Side-chain changes in a minibinder against an Agrilactobacillus DUF4828 protein

The site on this DUF4828 domain-containing protein from Agrilactobacillus posed a problem of mixed chemistry. Its strands and loops placed aromatic and aliphatic side chains among aspartates, lysines and histidines, so a binder had to cover nonpolar surface without stranding charged groups away from water. All structures and effects described here came from computation, and none was measured by experiment.

Target sequence: MADLFKHSIRWLNDRSQRRKIKRHAKVVENVEPDFSTIFQGKWAFVDPHTKKEHHMVINEQLKIVIDGKLLDGHIIGLSSDLLTFLDHYGFQLKIFAQDFHPAKIYDESSGETYEISDKN

Starting binder, a helical protein of 79 residues: SAEEIFEELKEFIDILYERASGGDRERVKELQDELERNRFSNAREIIRKIRRFLFLQGDEDREEELEILEEIEAEFEAQ

A model of the two together, with the target as the first chain:
């Protein structure tokens, strides 16, 4: 089931050149998948303690800006369903994606989980 | 002493409570109560939660408050 797109491409190409596999065209460059586009954008969440809505921007360099203030730290992990940020004090912020769309934030520093909304 | 540092943290949180309104005031009250309940045992955890609260509060007064909090934290670390 994995690699359905690769199988589909091979099936389409095999229609005329069944025995010929283009090894040169099949060379997989050693490039990590770019999962950053899943997380880039403008997001919102509500702090359940204060009831305040906060606006989070994740830019092209994966900098995280909340309410116009840069979160101090750096990215330590990026996959199709998780962005892990390490803050300056050594605690993680985890942004979980579902169906290629950010859904939740876990803030280890406060112990809080926030629900992400897609409000422009 | 540890008691003096605890009282400094308690006074700092009391100031945050007096200055806060709406949901911010409710959050500070929660942290205030948690500190009173646990005293010294969770002081570092409370400092972390206050730091995040100040970040999310989002105004320029945050810098002064963060500096005071850092000084209190350093005093705890010197114990």
């Amino acid at each position: 089931m994995a690699d359905l797109f690769k199988h589909s491409i091979r099936w389409l190409n095999d229609r005329s050149q069944r025995r010929k596999i283009k090894r040169h065209a099949k060379v997989v460059e050693n490039v990590e998948p770019d999962f950053s586009t899943i997380f880039q954008g403008k997001w919102a969440f509500v702090d359940p303690h204060t009831k305040k809505e906060h606006h989070m921007v994740i830019n092209e360099q994966l900098k995280i800006v909340i309410d116009g203030k840069l979160l101090d730290g750096h990215i330590i992990g990026l996959s199709s369903d998780l962005l892990t940020f390490l803050d300056h004090y050594g605690f993680q912020l985890k942004i979980f994606a579902q169906d290629f769309h950010p859904a939740k934030i876990y803030d280890e520093s406060s112990g809080e989980t926030y629900e992400i909304s897609d409000k422009n | 002493s540890a008691e003096e540092i605890f009282e400094e943290l308690k006074e700092f949180i009391d100031i945050l409570y007096e200055r806060a309104s709406g949901g911010d005031r409710e959050r500070v009250k929660e942290l205030q109560d948690e500190l009173e309940r646990n005293r010294f045992s969770n002081a570092r955890e409370i400092i972390r939660k206050i730091r995040r609260f100040l970040f999310l509060q989002g105004d320029e007064d945050r810098e002064e408050e963060l500096e005071i909090l850092e000084e209190i934290e350093a005093e705890f670390e010197a114990q």

At the start, binder helix 3 faced the target with Arg48, Arg51, Arg52, Phe55 and Leu56. From helix 2, Asp24, Arg27 and Glu30 reached a patch formed by target His49, Thr50 and Lys52. This binder served as the first lead, and each design was built on the current lead and compared with it.

The first design had isoleucine in place of Arg51, which lay against target Tyr89. For binding to the target, the change was predicted to be beneficial, and it was kept. Ile51 still met Tyr89, binder Arg48 gained packing and a backbone hydrogen bond with that tyrosine, and binder Lys49 reached target Phe91. Helix 2 lost its salt bridge to target Lys52, its packing on Thr50 and its hydrogen bond to His49. A compact nonpolar neighbor probably suited the tyrosine ring and let helix 3 settle against it.

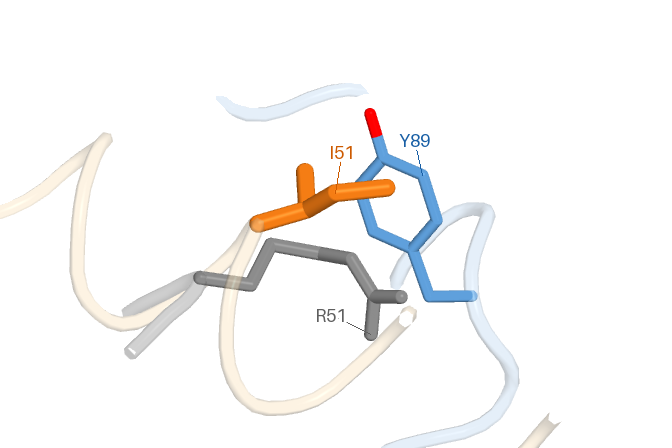
Isoleucine in place of Arg51 beside target Tyr89, with the old side chain gray, the new one orange and target residues blue. These views use one predicted model apiece and draw its polar contacts as dashes; the text counts only contacts that most of the models share.

The next design put tyrosine in place of Arg48 and arginine in place of Glu70. Arg48 rested on target Tyr89 and Phe91, while Glu70, on helix 4, grazed Tyr89. Predicted affinity turned out far lower, and no reliable bound arrangement emerged. Loss of the hydrogen bond from Arg48 was a plausible cause, although the changes could not be separated.

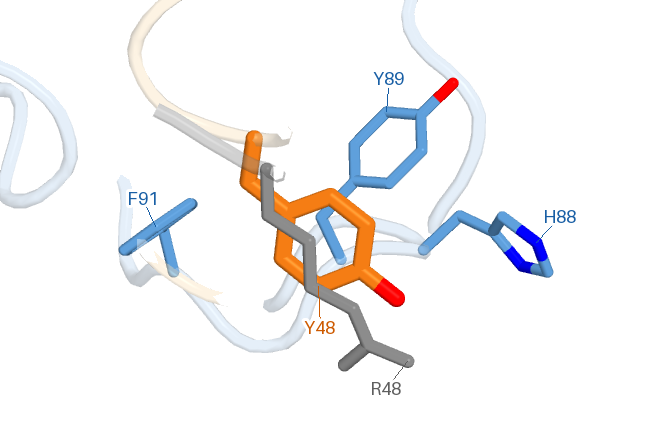
Tyrosine in place of Arg48, overlaid near target His88, Tyr89 and Phe91.

Asparagine then went in place of both Arg27 and Leu56. In the current lead, Arg27 hydrogen bonded to the backbone of target Ser109 and lay against Ser110, and Leu56 touched target His54. The pair presumably made the binder far inferior to the current lead. The complex could not be modelled with confidence. The short amide may have lacked reach at one position, nonpolar surface at the other, or both.

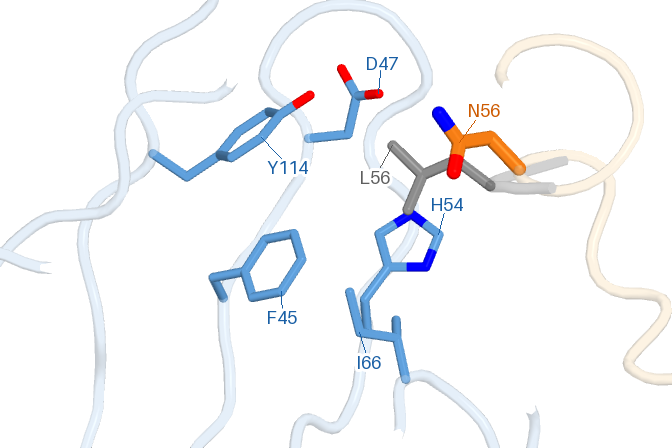
Asparagine in place of Leu56, overlaid among target Phe45, Asp47, His54, Ile66 and Tyr114.

Leucine was tried in place of Gly23, a helix 2 residue that only brushed target His49. For predicted binding, this was very harmful. The binder had no dependable placement, perhaps because there was little room for a side chain beside that target loop.

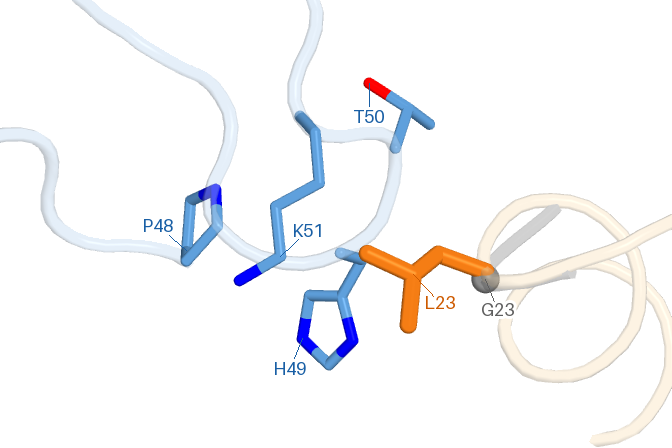
Leucine in place of Gly23, overlaid beside target Pro48, His49, Thr50 and Lys51.

Next came lysine in place of Arg52, which formed salt bridges with target Asp87 and Asp107 and lay among Leu71, Tyr89, Phe91 and Ser109. Computed affinity turned out much lower, with no trustworthy model of the complex. Since lysine preserved the charge, the likely requirement was arginine's flat guanidinium group, which can span neighboring carboxylates and lie against aromatic rings.

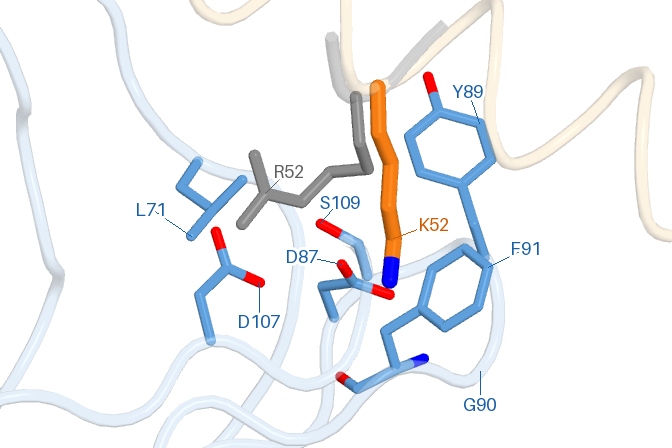
Lysine in place of Arg52, overlaid near target Asp87, Asp107, Tyr89 and Phe91.

Another design combined alanine in place of Gly23 with lysine in place of Glu45, on helix 3. The old residues made glancing contact with target His49 and Phe91, respectively. As modelled, this binder was far inferior to the current lead, and its position was uncertain. Given the leucine result, even a methyl group at position 23 may have been unwelcome, but neither change was isolated.

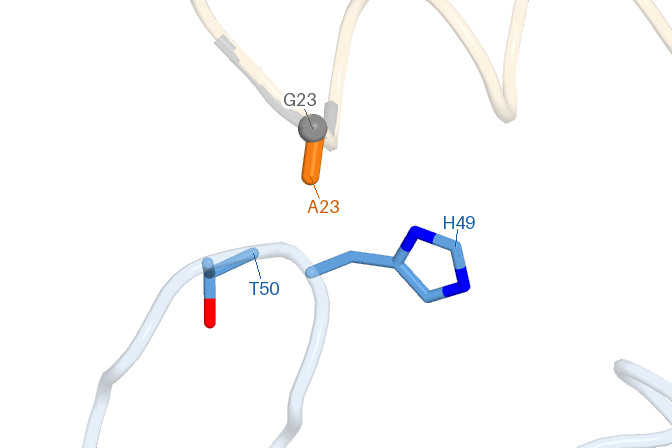
Alanine in place of Gly23, overlaid beside target His49 and Thr50.

Arginine in place of Gly23 was paired with methionine in place of Glu70, altering residues that skimmed target His49 and Tyr89, respectively. The combination was computed to be very harmful to binding and gave no convincing complex. Every replacement of Gly23 had now accompanied a large loss, suggesting a need for its small size or backbone freedom, though Met70 could have contributed here.

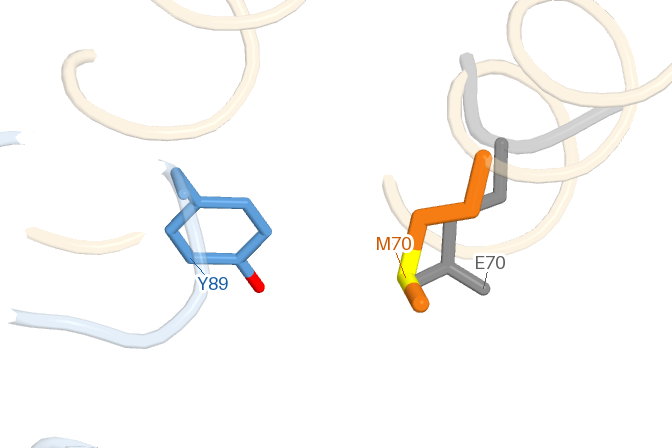
Methionine in place of Glu70, overlaid near target Tyr89.

Methionine was then put in place of Arg48, which hydrogen bonded to the backbone of target Tyr89 and rested on Tyr89 and Phe91. Expected affinity turned out far lower, and the binding geometry was unresolved. Methionine offers a long chain for packing but no charge or side-chain hydrogen bond donor, so arginine's polar end probably mattered.

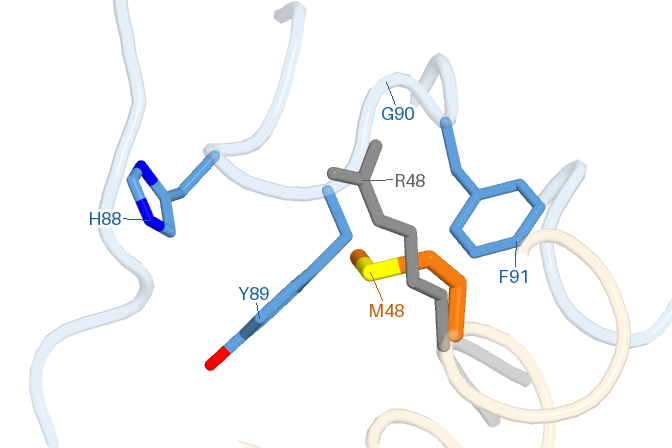
Methionine in place of Arg48, overlaid by target His88, Tyr89, Gly90 and Phe91.

The following design had leucine in place of Phe55, whose ring sat against target Ile66, Lys69, Leu70 and Leu71 while its backbone hydrogen bonded to Lys69. This presumably left the binder much weaker than the current lead. It could not be placed reliably. Leucine kept the nonpolar character but was probably too small to cover the same patch.

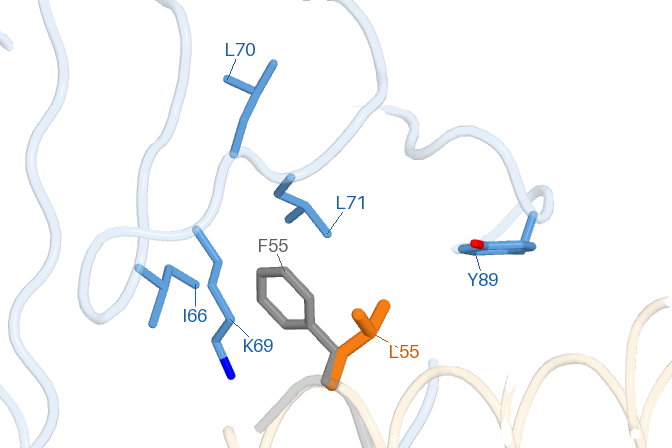
Leucine in place of Phe55, overlaid among target Ile66, Lys69, Leu70, Leu71 and Tyr89.

Aspartate went in place of Ile51, the neighbor of target Tyr89. For binding, the change was predicted to be severely harmful, and the bound structure was left in doubt. Both arginine and isoleucine had offered hydrocarbon surface to the ring, whereas a short carboxylate offered little and was probably costly to remove from water.

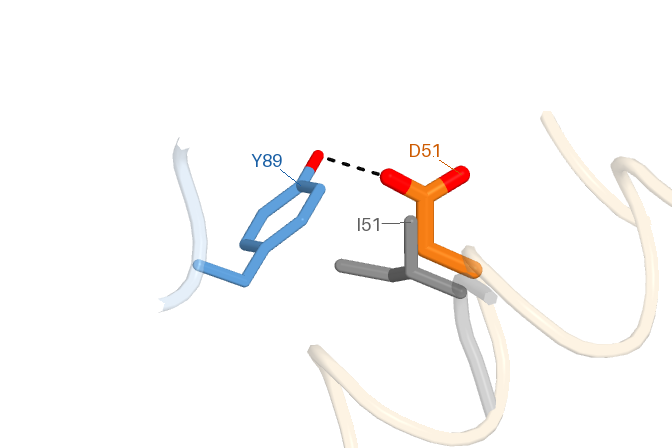
Aspartate in place of Ile51 beside target Tyr89.

Methionine was tried in place of Leu56, which touched target His54. Predicted affinity turned out higher, and this design became the current lead. Met56 retained His54 and also reached target Phe45 and Ile66. Its longer, unbranched chain apparently extended onto nonpolar strand surface that leucine had left uncovered.

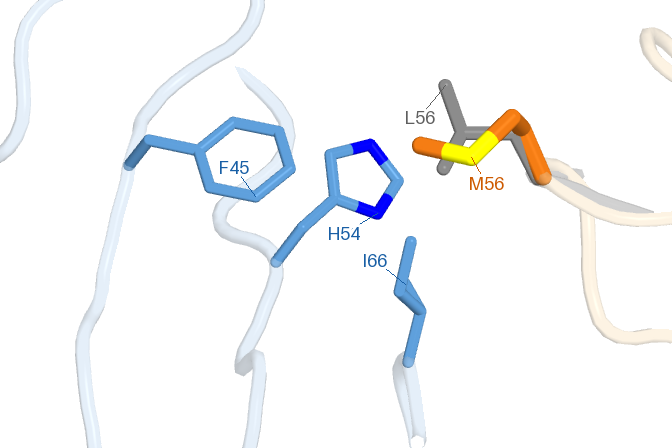
Methionine in place of Leu56, overlaid among target Phe45, His54 and Ile66.

With Met56 present, leucine was again put in place of Phe55, which still contacted target Ile66, Lys69, Leu70 and Leu71. The modelled binder was far inferior to the current lead and again lacked a credible placement. The added reach of the adjacent methionine evidently could not make up for the ring.

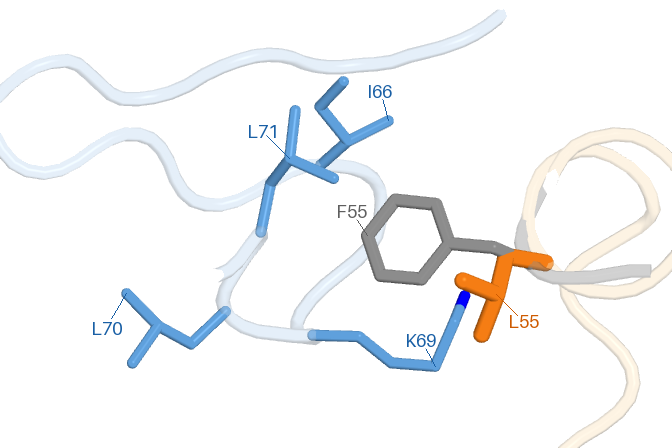
Leucine in place of Phe55, overlaid against target Ile66, Lys69, Leu70 and Leu71.

The next design had arginine in place of Glu8, on helix 1, and glutamate in place of Ser21, in a loop. Neither old residue touched the target consistently. Together the changes were predicted to benefit binding, and both were carried forward. The new residues also made no lasting contact, but binder Arg52 gained a hydrogen bond to target Ser109, while binder Arg48 lost its bond to the target Tyr89 backbone. These contacts did not clearly explain the gain, and neither change could be credited alone.

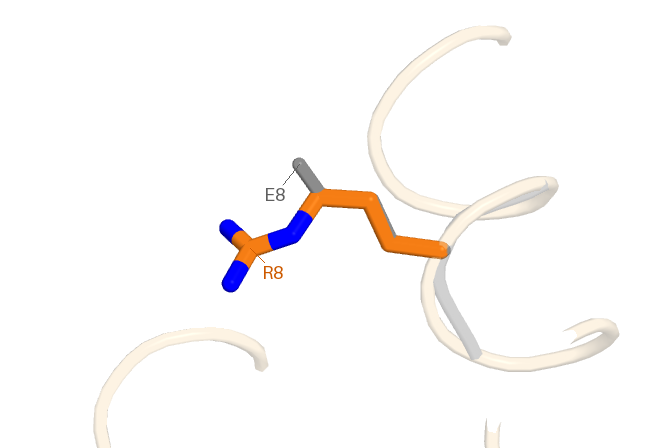
Arginine in place of Glu8, with no target residue near enough to draw.

Lysine in place of Glu45 was then combined with leucine in place of Ile72. Glu45 by now lay against target Phe91, and Ile72, on helix 4, had no regular target partner. Computed affinity turned out higher, and both changes joined the lead. Lys45 stayed on Phe91 and Leu72 stayed out of contact, while binder Asp24 regained its salt bridge to target Lys52 and Arg48 its bond to the target Tyr89 backbone. The pair may have adjusted how the helices sat. Lysine's presence here also pointed toward Ala23 as the problem in the earlier pairing, although the lead had since changed.

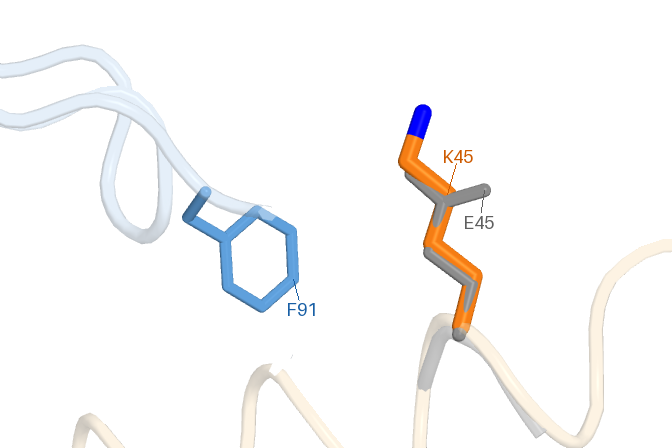
Lysine in place of Glu45 beside target Phe91.

On helix 3, leucine went in place of Ala43, which had no persistent target contact, and lysine in place of Arg48, the partner of target Tyr89 and Phe91. These presumably made the binder far inferior to the current lead. Leu43 remained off the interface, and Lys48 touched both rings but lacked the backbone hydrogen bond. This fitted a preference for guanidinium at position 48. However, an earlier lead had managed without that bond, and Leu43 might have disturbed the binder's own packing.

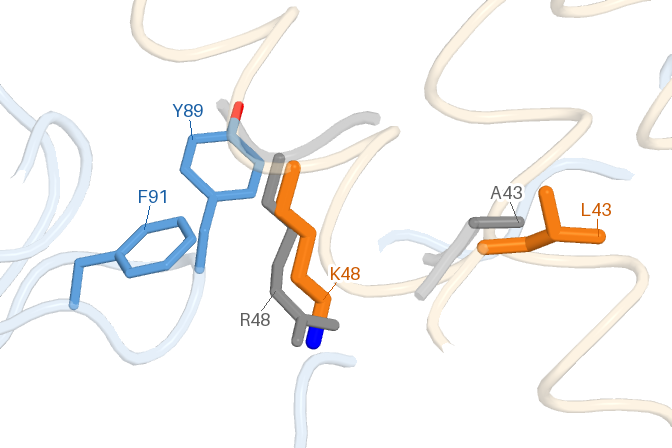
Lysine in place of Arg48 and leucine in place of Ala43, overlaid with target Tyr89 and Phe91.

Asparagine was put in place of Glu63, a helix 4 residue without a stable target contact. For predicted binding, the change was essentially inconsequential, and it was not kept. Asn63 likewise found no partner, so the charge there probably mattered little.

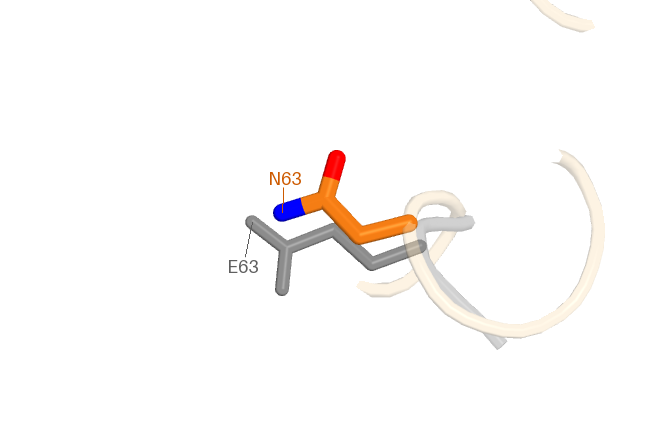
Asparagine in place of Glu63, with no target residue within drawing range.

Another design had alanine in place of Arg48 and lysine in place of Gly58. Arg48 held target Tyr89 and Phe91, and Gly58, in a loop, grazed target Lys69. Expected affinity turned out far lower, with no well-defined complex. Truncating Arg48 was a likely cause given its other replacements, though a new positive charge near target Lys69 could have added to the loss.

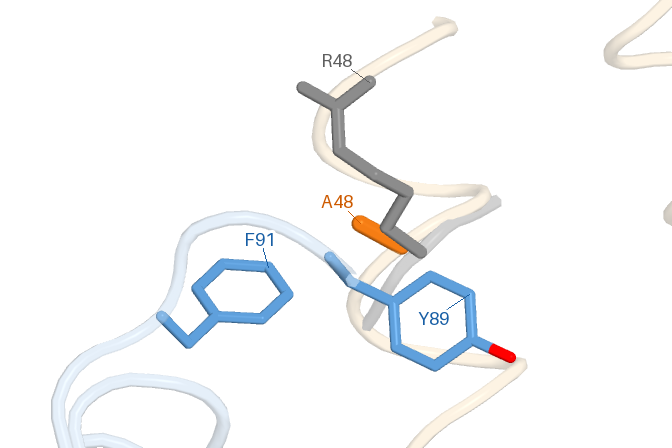
Alanine in place of Arg48, overlaid near target Tyr89 and Phe91.

Glycine in place of Ser1, at the amino terminus, came with leucine in place of Glu73, on helix 4. Neither old residue engaged the target steadily. The binder was predicted to be about on par with the current lead, which was retained. The new residues stayed off the interface too. Binder Glu70 gained a hydrogen bond to target Tyr89 as Arg48 lost its own to that residue's backbone, possibly an even trade.

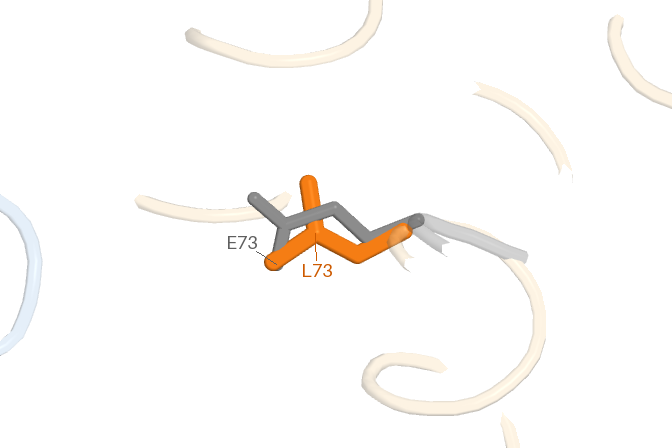
Leucine in place of Glu73, with no target residue close enough to show.

Tryptophan was tried in place of Gly58, the loop residue that lightly touched target Lys69. For binding, this was computed to be harmful, and it was dropped. Trp58 still only brushed Lys69, so the contacts did not explain the loss. The loop may have favored glycine's flexibility.

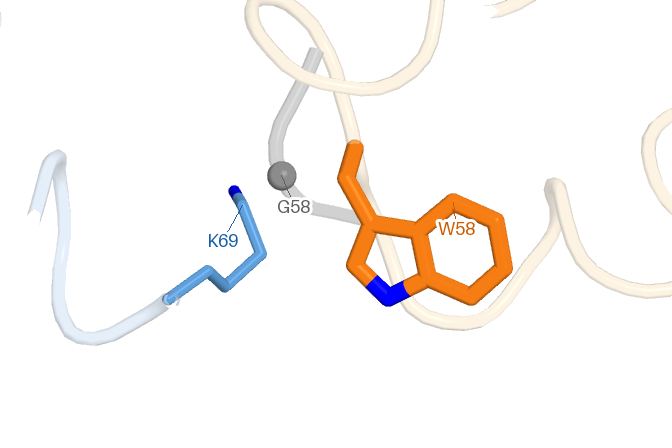
Tryptophan in place of Gly58 near target Lys69.

The best design overall carried Arg8, Glu21, Lys45, Ile51, Met56 and Leu72. It was predicted to bind far better than the starting binder, and its interface was modelled with confidence.

Final sequence: SAEEIFERLKEFIDILYERAEGGDRERVKELQDELERNRFSNARKIIRKIIRFLFMQGDEDREEELEILEELEAEFEAQ

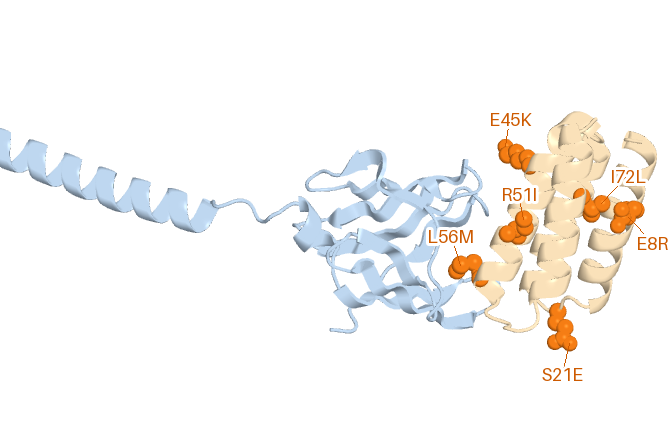
The whole final complex, with the target pale blue, the binder pale orange and the side chains that differ from the start as orange spheres.

The predictions favored an interface carried by binder helix 3. They called for arginine at position 52 to bridge target Asp87 and Asp107, and arginine at 48 to lie on target Tyr89 and Phe91 within reach of the tyrosine's backbone. Beside these, they favored well-fitted nonpolar side chains: isoleucine at 51 against target Tyr89, phenylalanine at 55 across target Ile66 and Lys69 through Leu71, and methionine at 56 reaching target Phe45, His54 and Ile66. At the edges, binder Lys45 and Lys49 lay on target Phe91, and binder Asp24 paired with target Lys52.

The predictions argued against replacing either key arginine, even with lysine, against shrinking Phe55, and against aspartate at 51 or side chains on Gly23 and Gly58. Asparagine at 27 or 56 and replacements of Glu70 were also suspect, though seen only in paired changes. At the center of this modelled interface, matching charge or hydrophobicity was not enough, and side-chain shape and reach appeared to matter as well.